# A nanobody against a Colwellia STAS/SEC14 domain-containing protein

Target, the STAS/SEC14 domain-containing protein from Colwellia: MTIEHGDNTIILKENIIHITLKGSFNEYGAEEVSQKTSAIIKSLNQSKFLIFVDLSNLDGATPDAFNISNKFNEWLNGQNMVAKAIVITSQVIKSIDQQWVPSKAVQNIEYFDNEDDALVWLNKQI

Starting nanobody, numbered sequentially rather than by an antibody scheme: EVQLLESGGGEVQPGGSLRLSCAASGFTISDYAMSWYRQAPGKQREWVSTITPDGITAYAESVKGRFTISRDNAKNTLYLQMSSLRAEDTAVYYCAAARPPPGGRRGRHGNAVDYWGQGTLVTVKP

Backbone model:
Amino acid sequence: MTIEHGDNTIILKENIIHITLKGSFNEYGAEEVSQKTSAIIKSLNQSKFLIFVDLSNLDGATPDAFNISNKFNEWLNGQNMVAKAIVITSQVIKSIDQQWVPSKAVQNIEYFDNEDDALVWLNKQI
Amino acid sequence: EVQLLESGGGEVQPGGSLRLSCAASGFTISDYAMSWYRQAPGKQREWVSTITPDGITAYAESVKGRFTISRDNAKNTLYLQMSSLRAEDTAVYYCAAARPPPGGRRGRHGNAVDYWGQGTLVTVKP
């Protein structure tokens, strides 16, 4: 019996937090991503940061996982994120993410179909 | 010199209403993402609501349906209409402005706050 679903890699490179999500996520997987990312953000001591998110290998998420993501993005709206770039190739998942995570509506966020364009755009945001 | 001057705080009974104002000088608020934050005693400052330059709004889940962010560009003033107030809304409320990052799209300017007001206290009596 698997409680946690989905693989995450979350690392800070200079001032960009790199998040890669693979597979299918439940609420426990989404909570782990949120906790790891918030710990990195807190370690920055109010310094400005960027986020790069690679969702090109995300297969899906439960409604509860999206709700956890929305709560995390609500908290993120109180942090010093300058910009977030999201690599996503599934239009279905993109549409669901936009519907279920309304806290992103006020963020400086852009969607890309490849990593290179996302990183170029992020570096222009500083 | 940039200044953000909050007013409208005070004591109110549960279920009551207050309207907070934030008069801005030294910049044009319609060019900035304007936000309200709050900080209760012993807690971290938390995001409440944002209005972007292009008029998109978002709210923390705890205040949705009870609080309304708005602005009067002619008066260069940001507002927070608060209704159905609860004890947990007791906090110092801060006005905040975030300037557009370099290379960012107009209307989406990130969450990093450049200017803070001094705050206005809202107390909801038990």

All structures here are computed rather than measured, so every effect on binding is a prediction.

## CDR3 and CDR2

What happens when the first step makes three edits in the binder's CDR3, G104H+R108Q+D114W?

Prediction: Predicted affinity falls sharply, and the starting design remains the incumbent. Binder G104 and R108 only graze the target, but D114 forms a salt bridge with target K48, which tryptophan cannot replace. That loss may contribute, though the variant has no reliable modelled placement from which to judge.

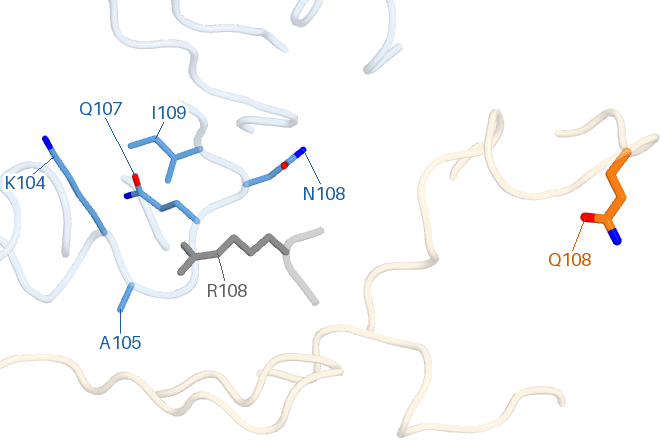
R108Q overlaid on the earlier pose near target Q107, N108 and I109, with the old side chain gray, the new one orange and target residues blue. Throughout, dashed lines are the polar contacts of just the one model drawn; the discussion ignores those that don't recur across predictions.

What about T52L+G104S+H109A, with one edit in CDR2 and two in CDR3?

Prediction: Predicted affinity rises, and this design becomes the incumbent. Leucine rests against target V106 as threonine did, while A109, like the histidine, makes only light contact. The backbones of binder S104 and G103 gain hydrogen bonds to target Q125 and W121, respectively, although binder P102 leaves target I126. A better-seated CDR3 may explain the gain, but no edit can be credited alone.

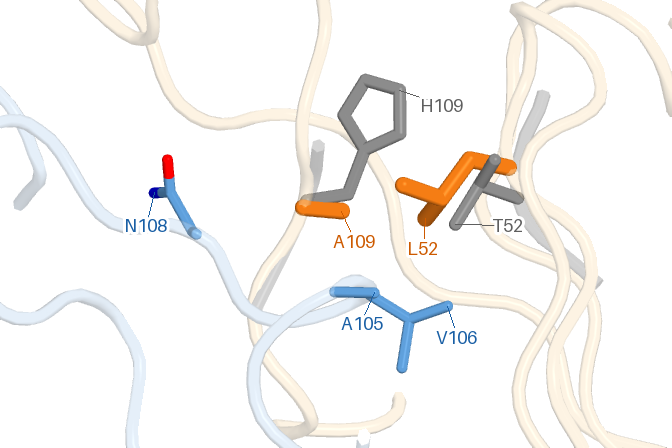
H109A and T52L beside target A105, V106 and N108.

How does the interface respond to three larger hydrophobic side chains, L52F+G110F+A112L?

Prediction: There is a large decrease in predicted affinity. In the incumbent, L52 meets target V106, G110 skims target M81, V82 and N108, and A112 lies against target K48 and N80. The added bulk may crowd these sites, but no dependable bound structure emerges to confirm it.

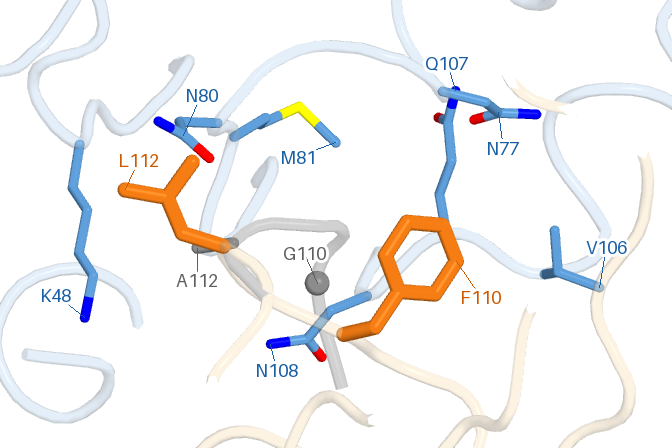
G110F and A112L overlaid on the earlier pose near target K48, N80, M81 and N108.

Suppose we try T57P+P102D+G103V: which way does the design move?

Prediction: Predicted affinity falls steeply. Binder T57 and P102 are marginal contacts, whereas the G103 backbone hydrogen-bonds to target W121 and Q125. Glycine allows backbone shapes that valine resists, so CDR3 may be distorted. The variant's placement is too uncertain to tell.

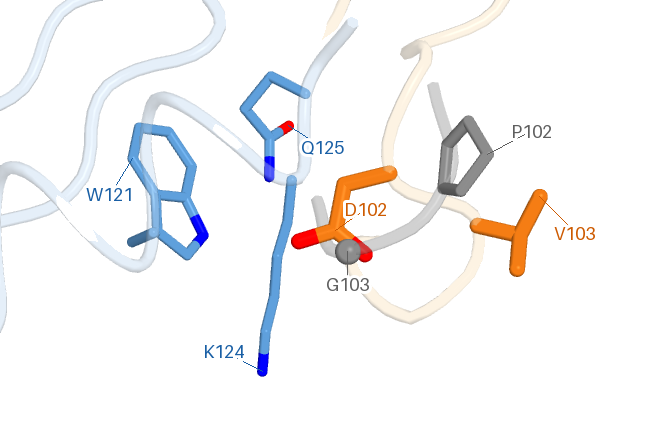
G103V and P102D overlaid on the earlier pose beside target W121, K124 and Q125.

What follows from L52V+R106Y+A109V?

Prediction: Predicted affinity decreases. V52 keeps leucine's contact with target V106, and V109 adds a backbone-to-backbone hydrogen bond with target N108. Binder position 106, previously without a steady partner, now lays tyrosine against target E110, while binder R105 loses its salt bridge to that glutamate. The lost charge pair may outweigh the new contacts.

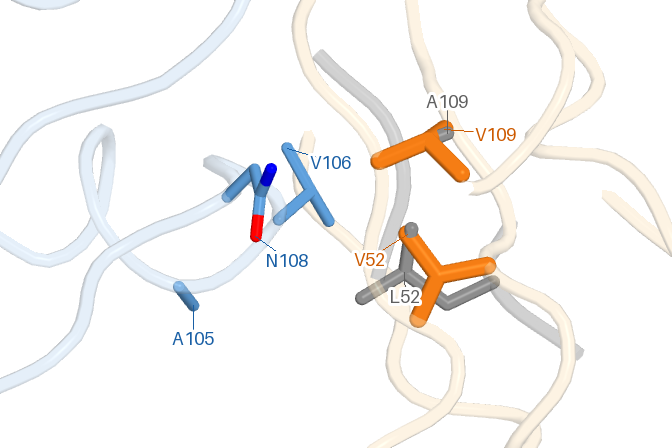
A109V and L52V with target A105, V106 and N108.

Near the end of CDR3, what does G110Y+A112D+V113I do?

Prediction: Predicted affinity falls, leaving the step 2 design as incumbent. Y110 packs against and hydrogen-bonds to target N77, and D112 forms a salt bridge with target K48, but binder positions 112 and 113 no longer meet target N80. Elsewhere, binder P101, G103 and R108 lose contacts with target Q125, W121 and A105, respectively. The local gains seem to cost the rest of the loop its fit.

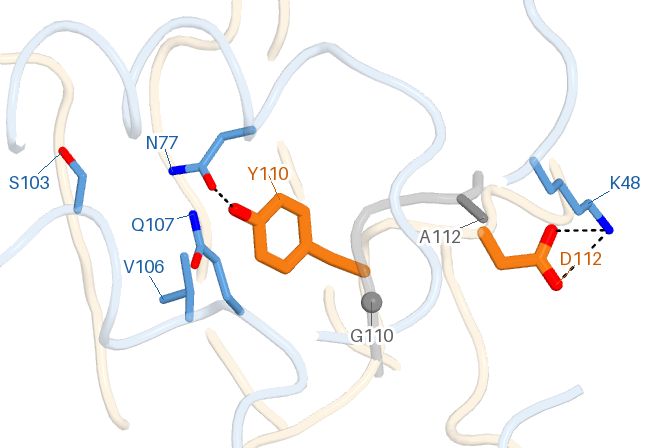
G110Y and A112D near target K48 and N77, with the old binder overlaid on the new pose.

## Around target V106

What is the effect of removing one methyl group from CDR2 with A58G?

Prediction: Predicted affinity increases, and A58G is carried forward. Alanine sits against target V106, whereas glycine hardly reaches it, and the binder's framework W47 now packs there. Removing the methyl plausibly lets the broad tryptophan ring cover this hydrophobic side chain.

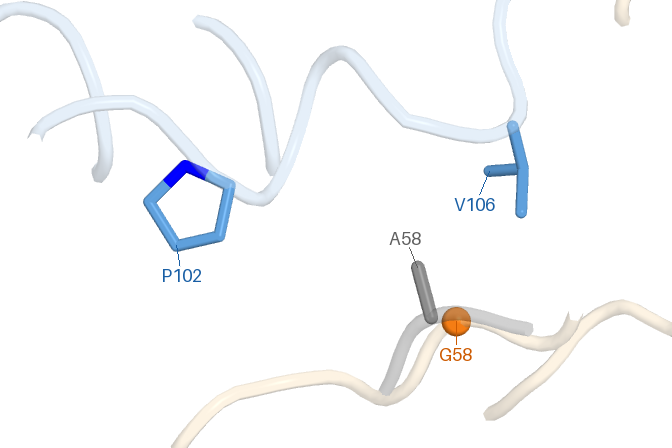
A58G beside target P102 and V106.

Where does A33R+P101V+P102E, spanning CDR1 and CDR3, take us?

Prediction: Predicted affinity rises, and all three edits join the incumbent. Binder A33 has no lasting contact, but the longer arginine donates a hydrogen bond to the backbone of target V106. V101 keeps proline's contact with target Q125 and adds hydrophobic packing on target V82, while E102 stays peripheral. Binder N111 also regains a hydrogen bond to the backbone of target L76. Any of these gains could contribute.

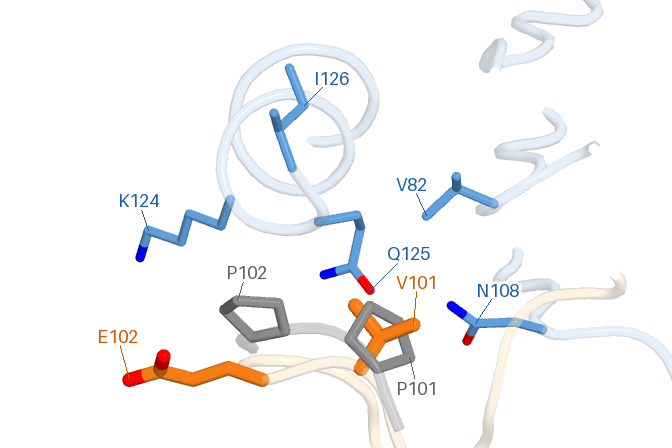
P101V and P102E with target V82, K124 and Q125.

With an edit in each CDR, how does R33S+L52G+G103A fare?

Prediction: The fall in predicted affinity is large. The shorter S33 and G52 both let go of target V106. A103 loses glycine's backbone hydrogen bond to target Q125 and merely brushes target W121, while binder V101 leaves target V82. Several contacts disappear together, so their separate costs are unknown.

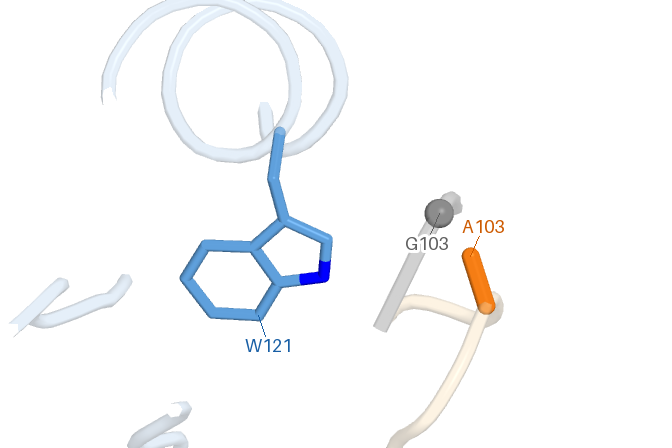
G103A near target W121, with the old binder overlaid on the new pose.

## The base of CDR3

What if the only edit is N111W?

Prediction: Predicted affinity decreases sharply. Binder N111 hydrogen-bonds to the backbone of target L76, rests on target N77 and pairs backbone to backbone with target M81. Tryptophan trades all this for packing against target V82 and N108, while binder V101 loses V82 and binder G103 loses target Q125. The compact asparagine amide appears to anchor the loop in a way the large ring cannot.

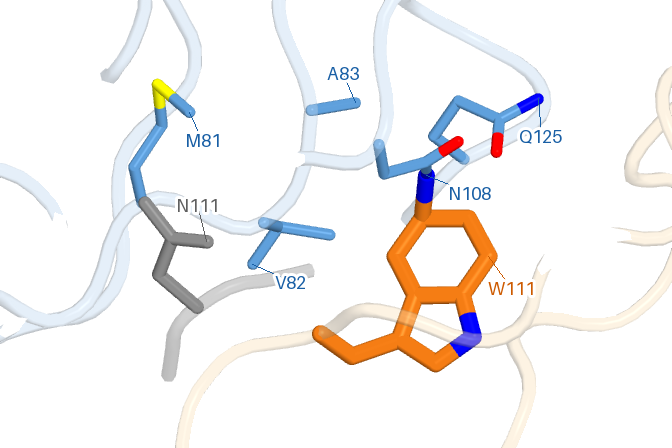
N111W among target M81, V82 and N108, with the old binder overlaid on the new pose.

And one position along, what about A112I?

Prediction: Predicted affinity is about the same, so the incumbent keeps alanine. Isoleucine retains the contacts with target K48 and N80 and also reaches target V82. There seems to be room for it, but the extra contact brings no clear benefit.

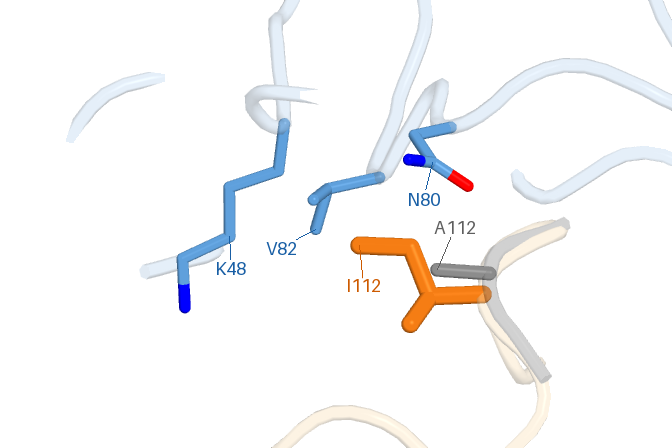
A112I with target K48, N80 and V82.

## Across the three CDRs

What comes of replacing two arginines and a leucine through R33E+L52P+R105H?

Prediction: Predicted affinity falls a long way. Glutamate cannot donate binder R33's hydrogen bond to the backbone of target V106, and proline may reshape CDR2 beside that valine. Histidine, usually neutral, is a poor substitute in binder R105's salt bridge with target E110. These remain inferences, since the variant finds no convincing position on the target.

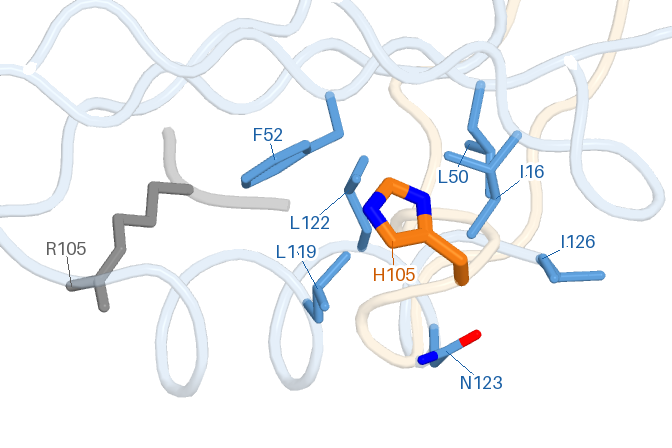
R105H overlaid on the earlier pose, with target L119, L122, N123 and I126.

How much difference does I29L+T57I+E102P make?

Prediction: Predicted affinity holds roughly steady, and the incumbent stays. Binder position 29 has no steady contact before or after, position 57 still only grazes target V106, and proline gives up glutamate's faint contact with target K124 and Q125. These side chains apparently contribute little.

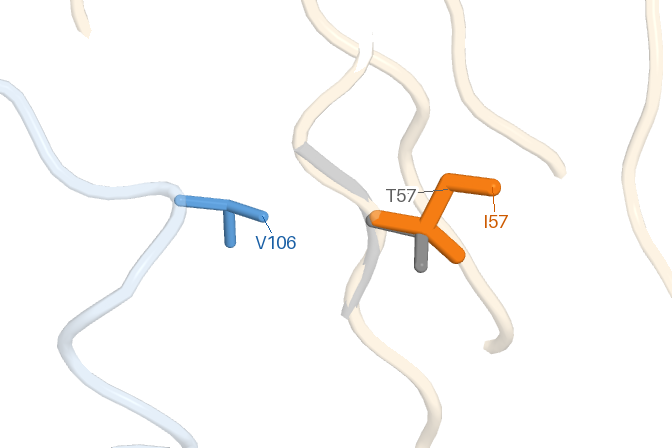
T57I beside target V106.

What should we expect from G58K+R108Y+G110M?

Prediction: Predicted affinity decreases greatly. In the incumbent, R108 hydrogen-bonds to the backbones of target A105 and Q107 and lies against target N108, a pattern tyrosine is unlikely to reproduce. Long side chains also replace the glycines near target V106 and V82. Lost bonds and crowding are both plausible, but there is no trustworthy model of the complex to separate them.

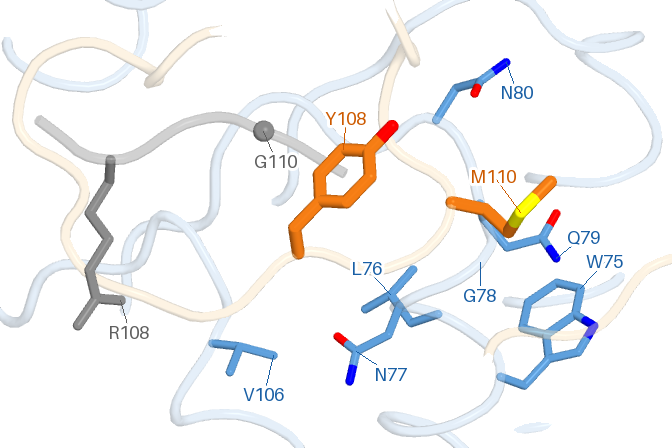
G110M and R108Y overlaid on the earlier pose near target L76, N77, N80 and V106.

How does CDR3 take to a serine and two arginines, G103S+S104R+G110R?

Prediction: Predicted affinity falls heavily. Unlike the lightly touching S104, R104 forms a salt bridge with target E110 and a hydrogen bond to the backbone of target Y111. However, S103 loses the bond to target Q125, and R110 meets target V82 with its positive charge close to target K48. Binder V101 and R108 lose packing, and binder N111 exchanges its bond to target L76 for other contacts. Repulsion and loop rearrangement may both matter.

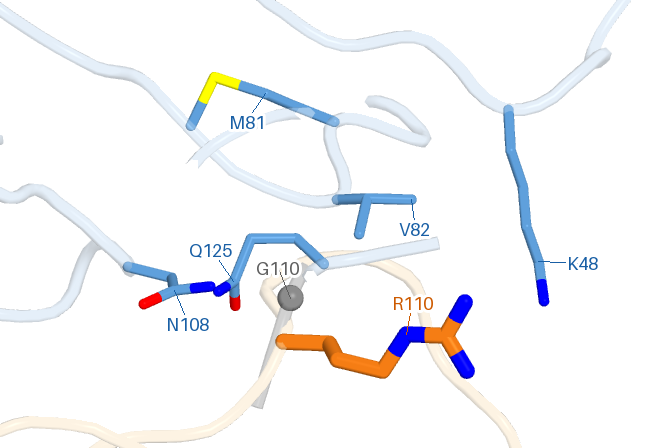
G110R with target K48, M81 and V82.

What happens if L52T alone restores the original CDR2 residue?

Prediction: Predicted affinity is essentially unchanged, and the incumbent keeps leucine. Threonine still packs against target V106, although binder G103 loses its hydrogen bond to target Q125. In this setting, neither leucine itself nor that bond appears indispensable.

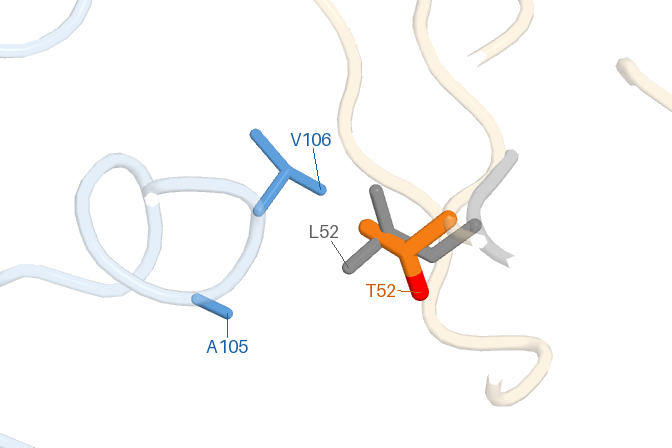
L52T beside target A105 and V106.

## The whole interface

The best design comes from step 8 and carries A33R+T52L+A58G+P101V+P102E+G104S+H109A. Its interface is modelled with confidence, and its predicted affinity is far above the starting design's.

Its sequence: EVQLLESGGGEVQPGGSLRLSCAASGFTISDYRMSWYRQAPGKQREWVSTILPDGITGYAESVKGRFTISRDNAKNTLYLQMSSLRAEDTAVYYCAAARPVEGSRRGRAGNAVDYWGQGTLVTVKP

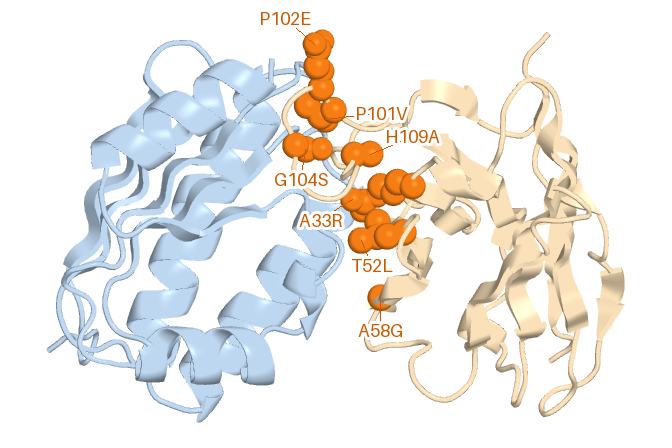
The final complex, with the target pale blue, the binder pale orange and side chains that differ from the start as orange spheres.

So what does this target want from a binder? The predictions favor surrounding target V106 with binder T50, leucine or threonine at 52, and a long hydrogen-bond donor such as arginine at 33. Glycine beats alanine at 58, the only gain traced to a single edit. Framework Y37, W47, A60 and E61 meet target E74 and N77, though no step varies them.

In CDR3, the predictions favor keeping the compact, polar N111 against the target backbone. With less certainty, they favor hydrophobic V101 on target V82, positive R105 beside target E110, and R108 donating hydrogen bonds to the target backbone. Binder position 112 accepts alanine or isoleucine.

They argue against tryptophan at binder position 111 and, more tentatively, against replacing binder G103 or G110: every such variant has lower predicted affinity, though each carries other edits too. Above all, they disfavor new contacts gained at the expense of those that already seat CDR3.